# Substitutions in a minibinder against Actibacterium succinate dehydrogenase

The target is succinate dehydrogenase from Actibacterium, possibly a single domain of it.

Target sequence: MRRLAALFVGALALSGCDVANGIAEQTTRDLAKQTVNGVVEQRFPGANVAPYTDCVIDNASTQEILTLAGEAVSGSPSQKAVETVVEIAARPEATKCLTQAALSSFVG

Starting binder sequence: SRAEELREKVQNSSAFDYNFILEVVEEELKKLGKKMKKKEIKKLAKKVRKALIKFYESLLDSLED

This is the structural model for those sequences.
């Protein structure tokens, strides 16, 4: 951050500690989304699944994010991935989010 | 079994409560400024709930296989 700001280069290559942590968190969250996309896509034909995936991810614990990210290396959703998604989606806040997303598809 | 435990958790959840779904739909439509007749709102809530139930049932069925 500070070195690149001092160099006035506008480059995104900033101090490594903060950037490395941000990249690791972004990669883990992206992998978790990849797992959830696979689970959701099988259950909602042909639609934009991103709103539904976001509802699940936004209501997942850190531990659940790590679990889902670990599943992304497989080519298909495992039973554990499906169980994790179901448990998250049954939470009231996640169900509300999913309801709002589904409503948007109908009223668009 | 684990699949039965999750099925019970889902069946006891807000997703199977039509009144919960209806309230969320009504609130969201108000936020969006959409004015709809009460009968049309209920039909829409039924469609939304059907989609959610189909999603949950599909996941639960895959665990039981």
């Amino acid at each position: 951050m500070r070195r690149l700001a001092a160099l006035f280069v506008g480059a995104l290559a900033l101090s490594g500690c903060d950037v490395a942590n941000g990249i690791a968190e972004q990669t883990t969250r992206d992998l978790a989304k990849q797992t959830v996309n696979g689970v959701v896509e099988q259950r909602f034909p042909g639609a934009n699944v991103a709103p539904y995936t976001d509802c699940v991810i936004d209501n997942a614990s850190t531990q659940e994010i790590l679990t889902l990210a670990g599943e992304a290396v497989s080519g298909s959703p495992s039973q554990k991935a499906v169980e994790t998604v179901v448990e998250i989606a049954a939470r009231p806040e996640a169900t509300k989010c999913l309801t709002q997303a589904a409503l948007s598809s109908f009223v668009g | 079994s684990r699949a039965e435990e999750l099925r019970e958790k889902v069946q006891n959840s807000s997703a199977f409560d039509y009144n919960f779904i209806l309230e969320v739909v009504e609130e969201e439509l108000k936020k969006l400024g959409k004015k709809m007749k009460k009968k049309e709102i209920k039909k829409l809530a039924k469609k939304v709930r059907k989609a959610l139930i189909k999603f949950y049932e599909s996941l639960l069925d895959s665990l039981e296989d």

All structures described here, and every gain, loss or lack of change, come from computation rather than measurement.

## Binder helix 3 and the end of helix 2

The first candidate, Y56L+L59I, leaves predicted affinity about unchanged. In binder helix 3, Y56 hydrogen-bonds to target T95 and the backbone of target A89, whereas leucine only grazes A89. Binder L59 lies against target V39, R43, V82 and V86, of which isoleucine keeps only V86. A new salt bridge between binder E27 and target K96 may compensate, but the contacts do not clearly explain the tolerance. The starting design remains the running best.

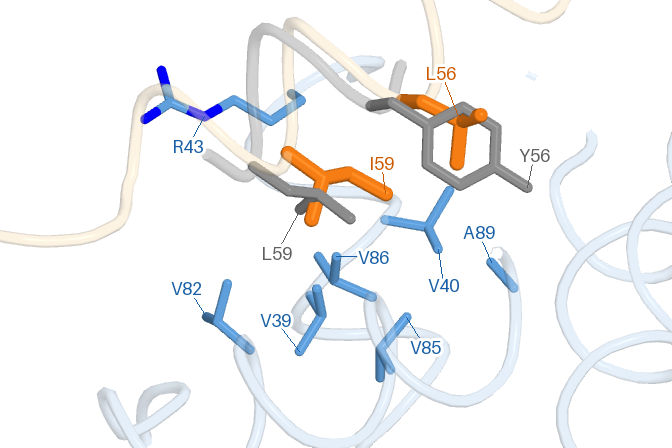
L59I and Y56L, with old side chains in gray, new ones in orange and target residues, including V39, R43, V86 and A89, in blue. The close-ups each come from a single predicted structure, whose polar contacts are dashed; the text follows the consensus of the predictions, so the two can differ.

L32M+S62I gives a predicted gain. In binder helix 2, L32 has no steady partner, while the longer, flexible methionine reaches target S104 and V107. In helix 3, S62 gives up a hydrogen bond to target R43, and isoleucine only brushes R43 and V82. The added packing at position 32 is a plausible cause, although neither substitution is tested alone. Both are carried forward in the new running best.

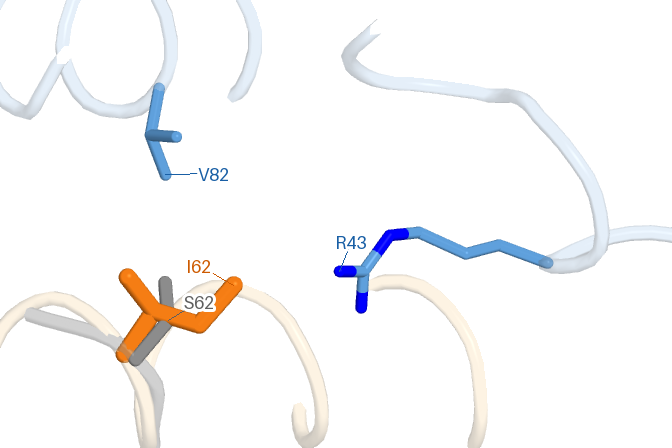
S62I with target R43 and V82.

## The edges of the interface

With K9P+E28K+K47P, predicted affinity is much lower. Binder K9 loses its salt bridge to target E87. Lysine at binder position 28 still rests against target Q100 and L103 but lacks the glutamate's hydrogen bond to Q100. P47 stays in contact with target F106, yet both prolines fall within helices, where the missing backbone NH and rigid ring are disruptive. Helix distortion and lost polar contacts may both contribute.

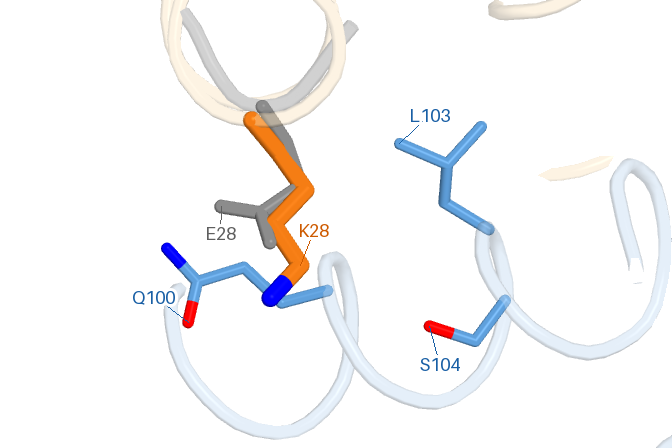
E28K with target Q100, L103 and S104.

K34Y+L63M also brings a large predicted loss. Tyrosine in the binder loop keeps the lysine's contact with target V107 and adds a hydrogen bond to its backbone. At the end of helix 3, methionine retains the leucine's packing with target V82 and E83 but meets Q79 through a backbone hydrogen bond. Elsewhere, binder L44, A51 and F55 lose contact with target V107, P45 and R43, respectively, so the new hydrogen bonds may come at the cost of the wider fit.

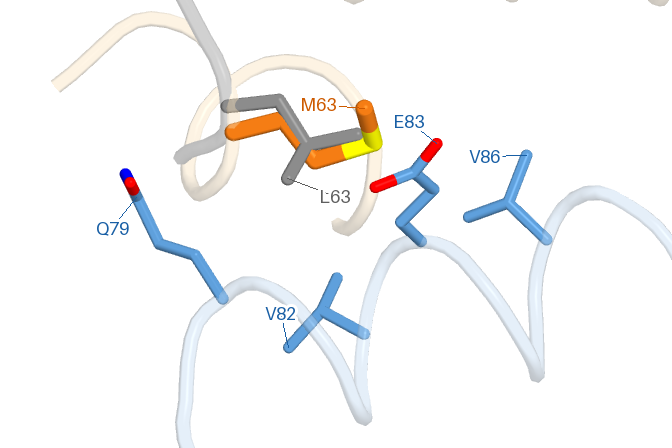
L63M with target Q79, V82, E83 and V86.

Predicted affinity falls steeply for L6Y+F20M+L63V. In binder helix 1, tyrosine keeps the leucine's contact with target E83 but trades E87 for V86. Binder F20 lies across target T95 and K96, whereas methionine makes only glancing contact with T95 and T99. The shorter V63 no longer reaches target V82, though its backbone hydrogen-bonds to Q79. Thinner packing at positions 20 and 63 could account for the loss.

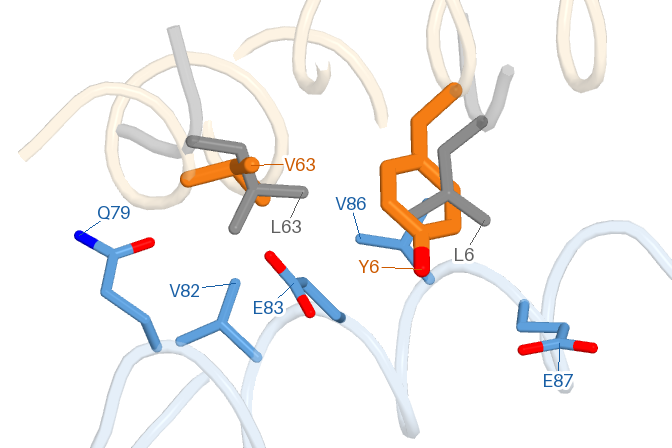
L63V and L6Y with target Q79, V82, E83, V86 and E87.

For F16Y+D61E+D65N, predicted affinity is higher. None of these binder positions touches the target steadily before or after, so the contacts do not explain the gain. Glutamate generally suits a helix better than aspartate, and asparagine removes a negative charge at the C terminus, which leaves room for an indirect effect. This candidate becomes the running best, and all later candidates are built on it.

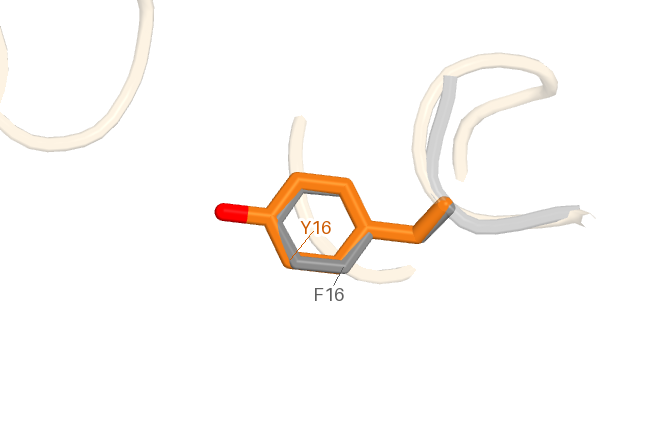
F16Y, with no target residue close enough to be drawn.

## The middle of helix 3 and the neighbouring loop

A15G+Y56M+S58E produces a predicted loss. Binder loop residue A15 is in marginal contact with target T95, and glycine forms a backbone hydrogen bond there. M56 touches target V86 and A89 but cannot make the tyrosine's hydrogen bond to the A89 backbone. E58 replaces the serine's hydrogen bond to target R43 with a salt bridge and also meets target F44. The charge pairing looks favorable, but the combination still falls below the running best.

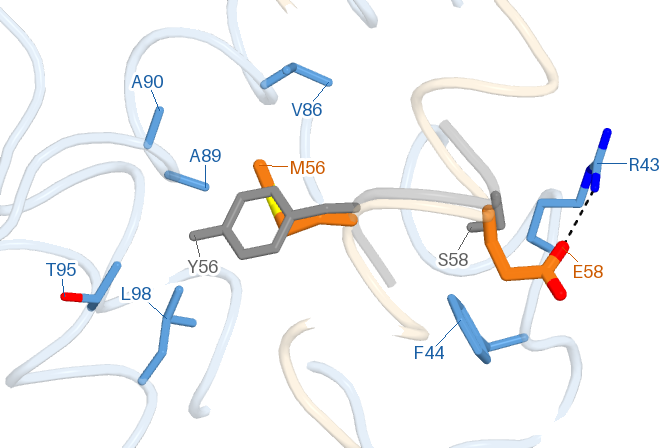
Y56M and S58E with target R43, F44, V86 and A89.

F55I+L59I leads to a large predicted loss. The ring of binder F55 sits against target V40, R43 and F44, whereas isoleucine touches target F44 and Y52. I59 keeps target V39 and V86 but leaves R43 and V82, and binder S58 loses its side-chain hydrogen bond to R43. Because L59I is tolerated in the first candidate, suspicion falls on removing the ring at position 55, although the accompanying residues differ.

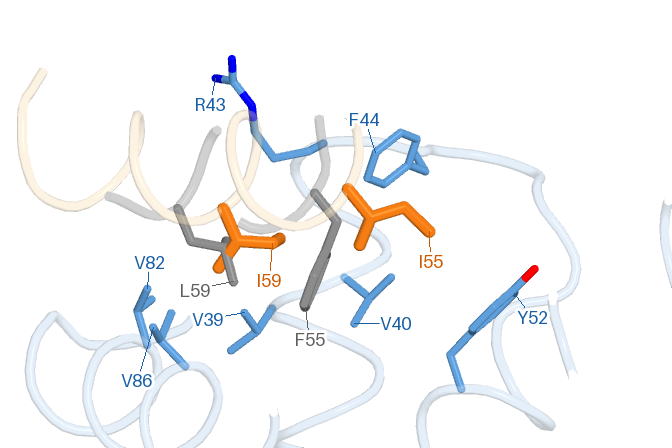
L59I and F55I with target V39, V40, R43, F44, Y52, V82 and V86.

Predicted affinity is again far lower with F55M+Y56M+L60I. Like isoleucine, methionine at binder position 55 meets target F44 and Y52 while abandoning V40 and R43. M56 keeps contact with target A89 without the hydrogen bond, and I60 firms up the leucine's slight contact with target V86. The shared pattern at position 55 suggests that a broad aromatic ring covers this patch better than an aliphatic chain.

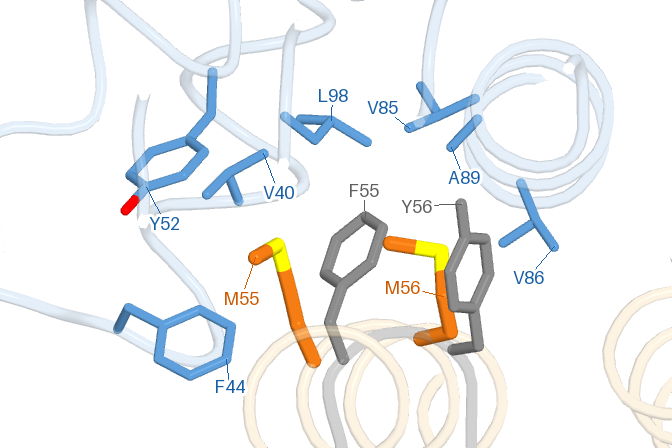
F55M and Y56M with target V40, F44, Y52, V86 and A89.

A15G+Y56M yields a predicted loss. Binder G15 only skims target P92 and T95, and M56 again trades the hydrogen bond for nonpolar contact with target V86 and A89. The binder loop appears to shift, with S13 and Y16 hydrogen-bonding to the backbones of target A90 and A89, while binder K34 and L44 lose target V107. The pair also loses when S58E is present, so that salt bridge is neither the source of the loss nor a remedy for it.

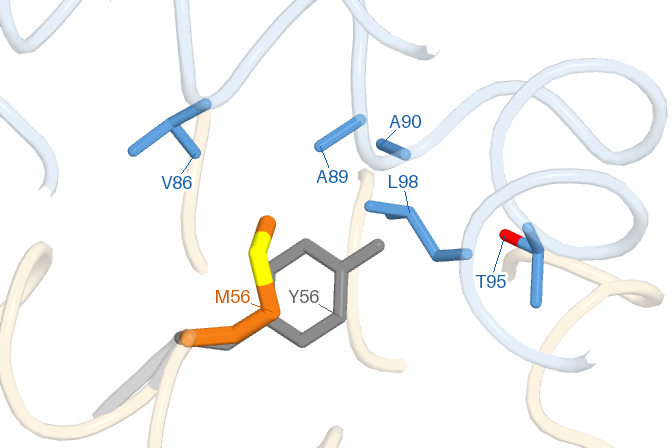
Y56M with target V86, A89, A90, T95 and L98.

The candidate M32S+Y56W has lower predicted affinity. The short, polar serine loses the methionine's contacts with target S104 and V107, and nearby binder L29 parts from target L103. Tryptophan spreads over target V86, A89 and A90 but makes no hydrogen bond to A89. The result fits a useful packing role for M32, although the larger ring at position 56 may share responsibility.

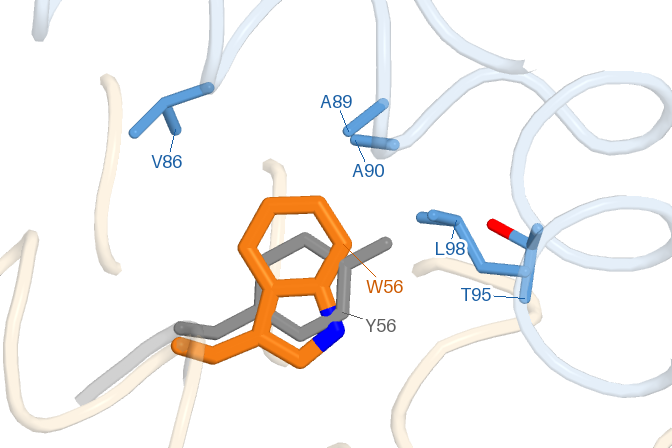
Y56W with target V86, A89, A90, T95 and L98.

## Packing across the three binder helices

A large predicted loss follows L6W+V24I+L59F. Binder W6 adds target V86 to the leucine's contacts with E83 and E87, and I24 keeps the valine's partners, target K96 and T99. F59 gains target V40 and V85 but loses R43. Elsewhere, binder F20 and L44 separate from target K96 and V107. The bulky rings may crowd the area around target V86 and displace the rest of the binder.

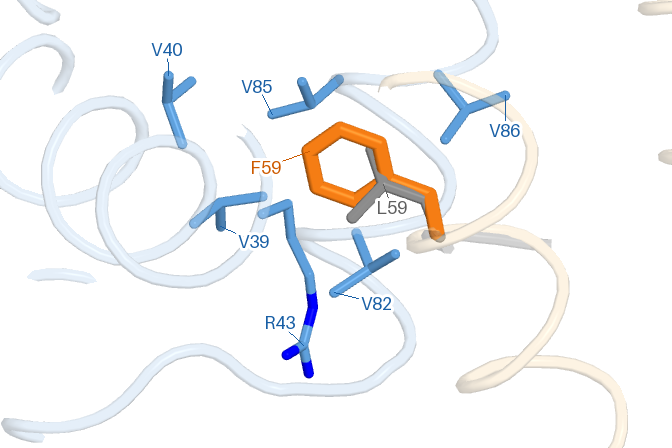
L59F with target V39, V40, R43, V82, V85 and V86.

S13L+Y56V sharply lowers predicted affinity. Leucine in the binder loop touches target A90, as serine does. V56 loses both packing and hydrogen bonding with target A89, retaining only a faint contact with V86. Since leucine at position 56 is tolerated in the first candidate, the missing hydrogen bond is an incomplete explanation. Valine's short reach and weaker helix preference may matter, as may S13L.

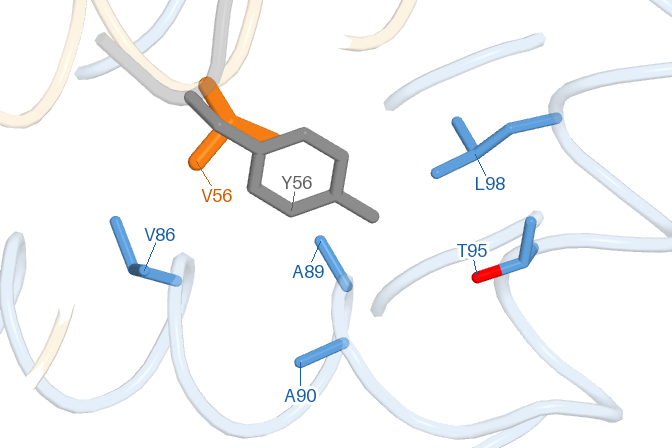
Y56V with target V86, A89, A90, T95 and L98.

With A15G+L44Y+Y56M, the outcome is a predicted loss. Tyrosine at binder position 44 keeps the leucine's partners, target L103, F106 and V107, though binder M32 loses V107. Binder G15 and M56 behave much as before, the first skimming target P92 and T95 and the second meeting V86 and A89. As A15G+Y56M already loses on its own, the added ring shows no clear benefit or penalty.

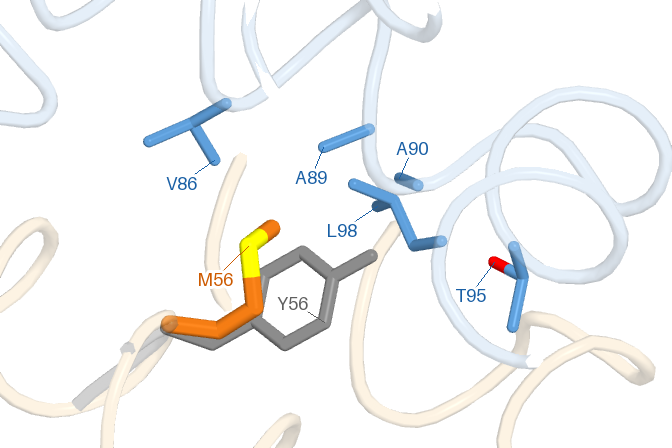
Y56M with target V86, A89, A90, T95 and L98.

Predicted affinity drops far below the running best for L6A+K47Q+L59P. Alanine is too short to keep the contacts of binder L6 with target E83 and E87, and binder R2 shifts its salt bridge from E87 to E83. Q47 preserves the lysine's contact with target F106. P59 still touches target R43, V82 and V86 but loses V39, and probably distorts helix 3 where it meets the target.

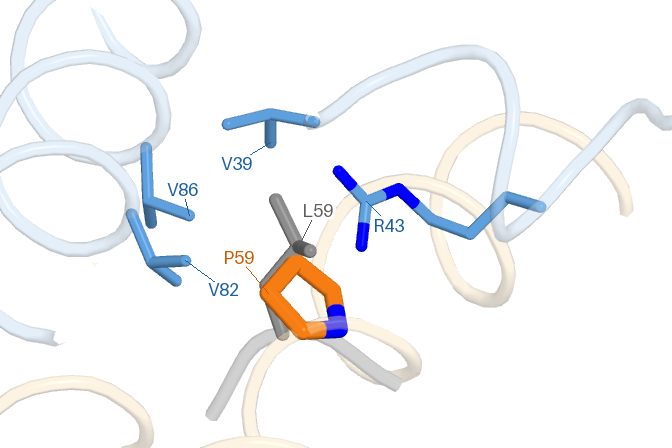
L59P with target V39, R43, V82 and V86.

K9R+S14L+L44Q makes no appreciable difference to predicted affinity. Arginine preserves the salt bridge from binder position 9 to target E87. In the loop, L14 settles against target P92, which serine only grazes. The polar Q44 keeps target V107 but loses L103 and F106, while binder V48 gains target A102. These changes may offset one another, and the substitutions are not carried forward.

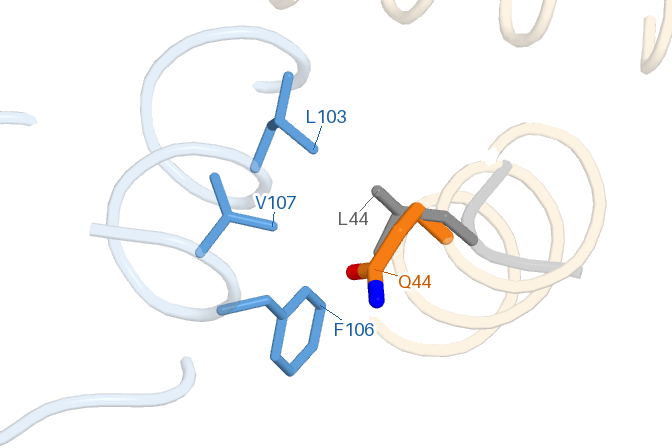
L44Q with target L103, F106 and V107.

## The overall best and the target's preferences

The overall best carries F16Y+L32M+D61E+S62I+D65N. Its predicted affinity is much higher than that of the starting design, and its interface is modelled with confidence.

Final binder sequence: SRAEELREKVQNSSAYDYNFILEVVEEELKKMGKKMKKKEIKKLAKKVRKALIKFYESLLEILEN

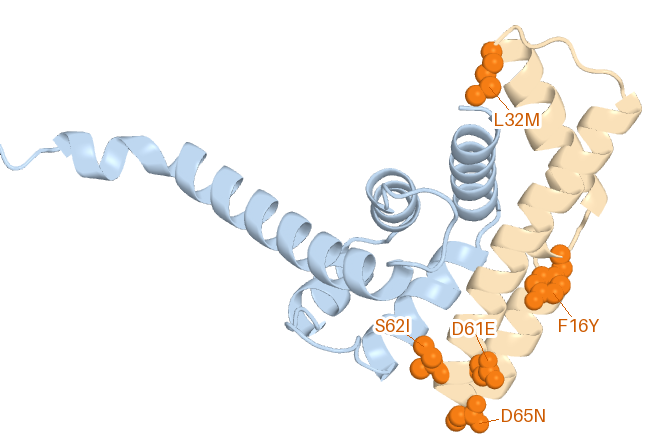
The whole final complex, with the target in pale blue, the binder in pale orange and side chains that differ from the start as orange spheres.

Because substitutions come in groups, preferences at single positions are inferences. The predictions favor a largely nonpolar face centered on binder helix 3. Phenylalanine at position 55 covers target V40, R43 and F44, and medium-sized aliphatic side chains at 59 and 63 fit around target V82 and V86. Tyrosine at 56 reaches the target A89 backbone, although leucine is tolerated in one combination.

Along the target stretch from T95 to V107, the favored designs keep binder F20 and the aliphatic I21, V24, V25, L29, V48 and L52, and add a long, flexible methionine at 32. Position 44 appears more permissive. At the edges they retain L6, a positive residue at 9 for target E87, and hydrogen bonds from binder E28 and S58 to target Q100 and R43. They also favor Y16, E61 and N65 as a set, without steady target contact.

The predictions disfavor combinations that put proline in a helix, remove the ring at 55, place bulky rings at 6 or 59, replace L63, or pair G15 with M56. An added hydrogen bond or salt bridge does not by itself ensure a predicted gain, particularly when packing elsewhere is lost.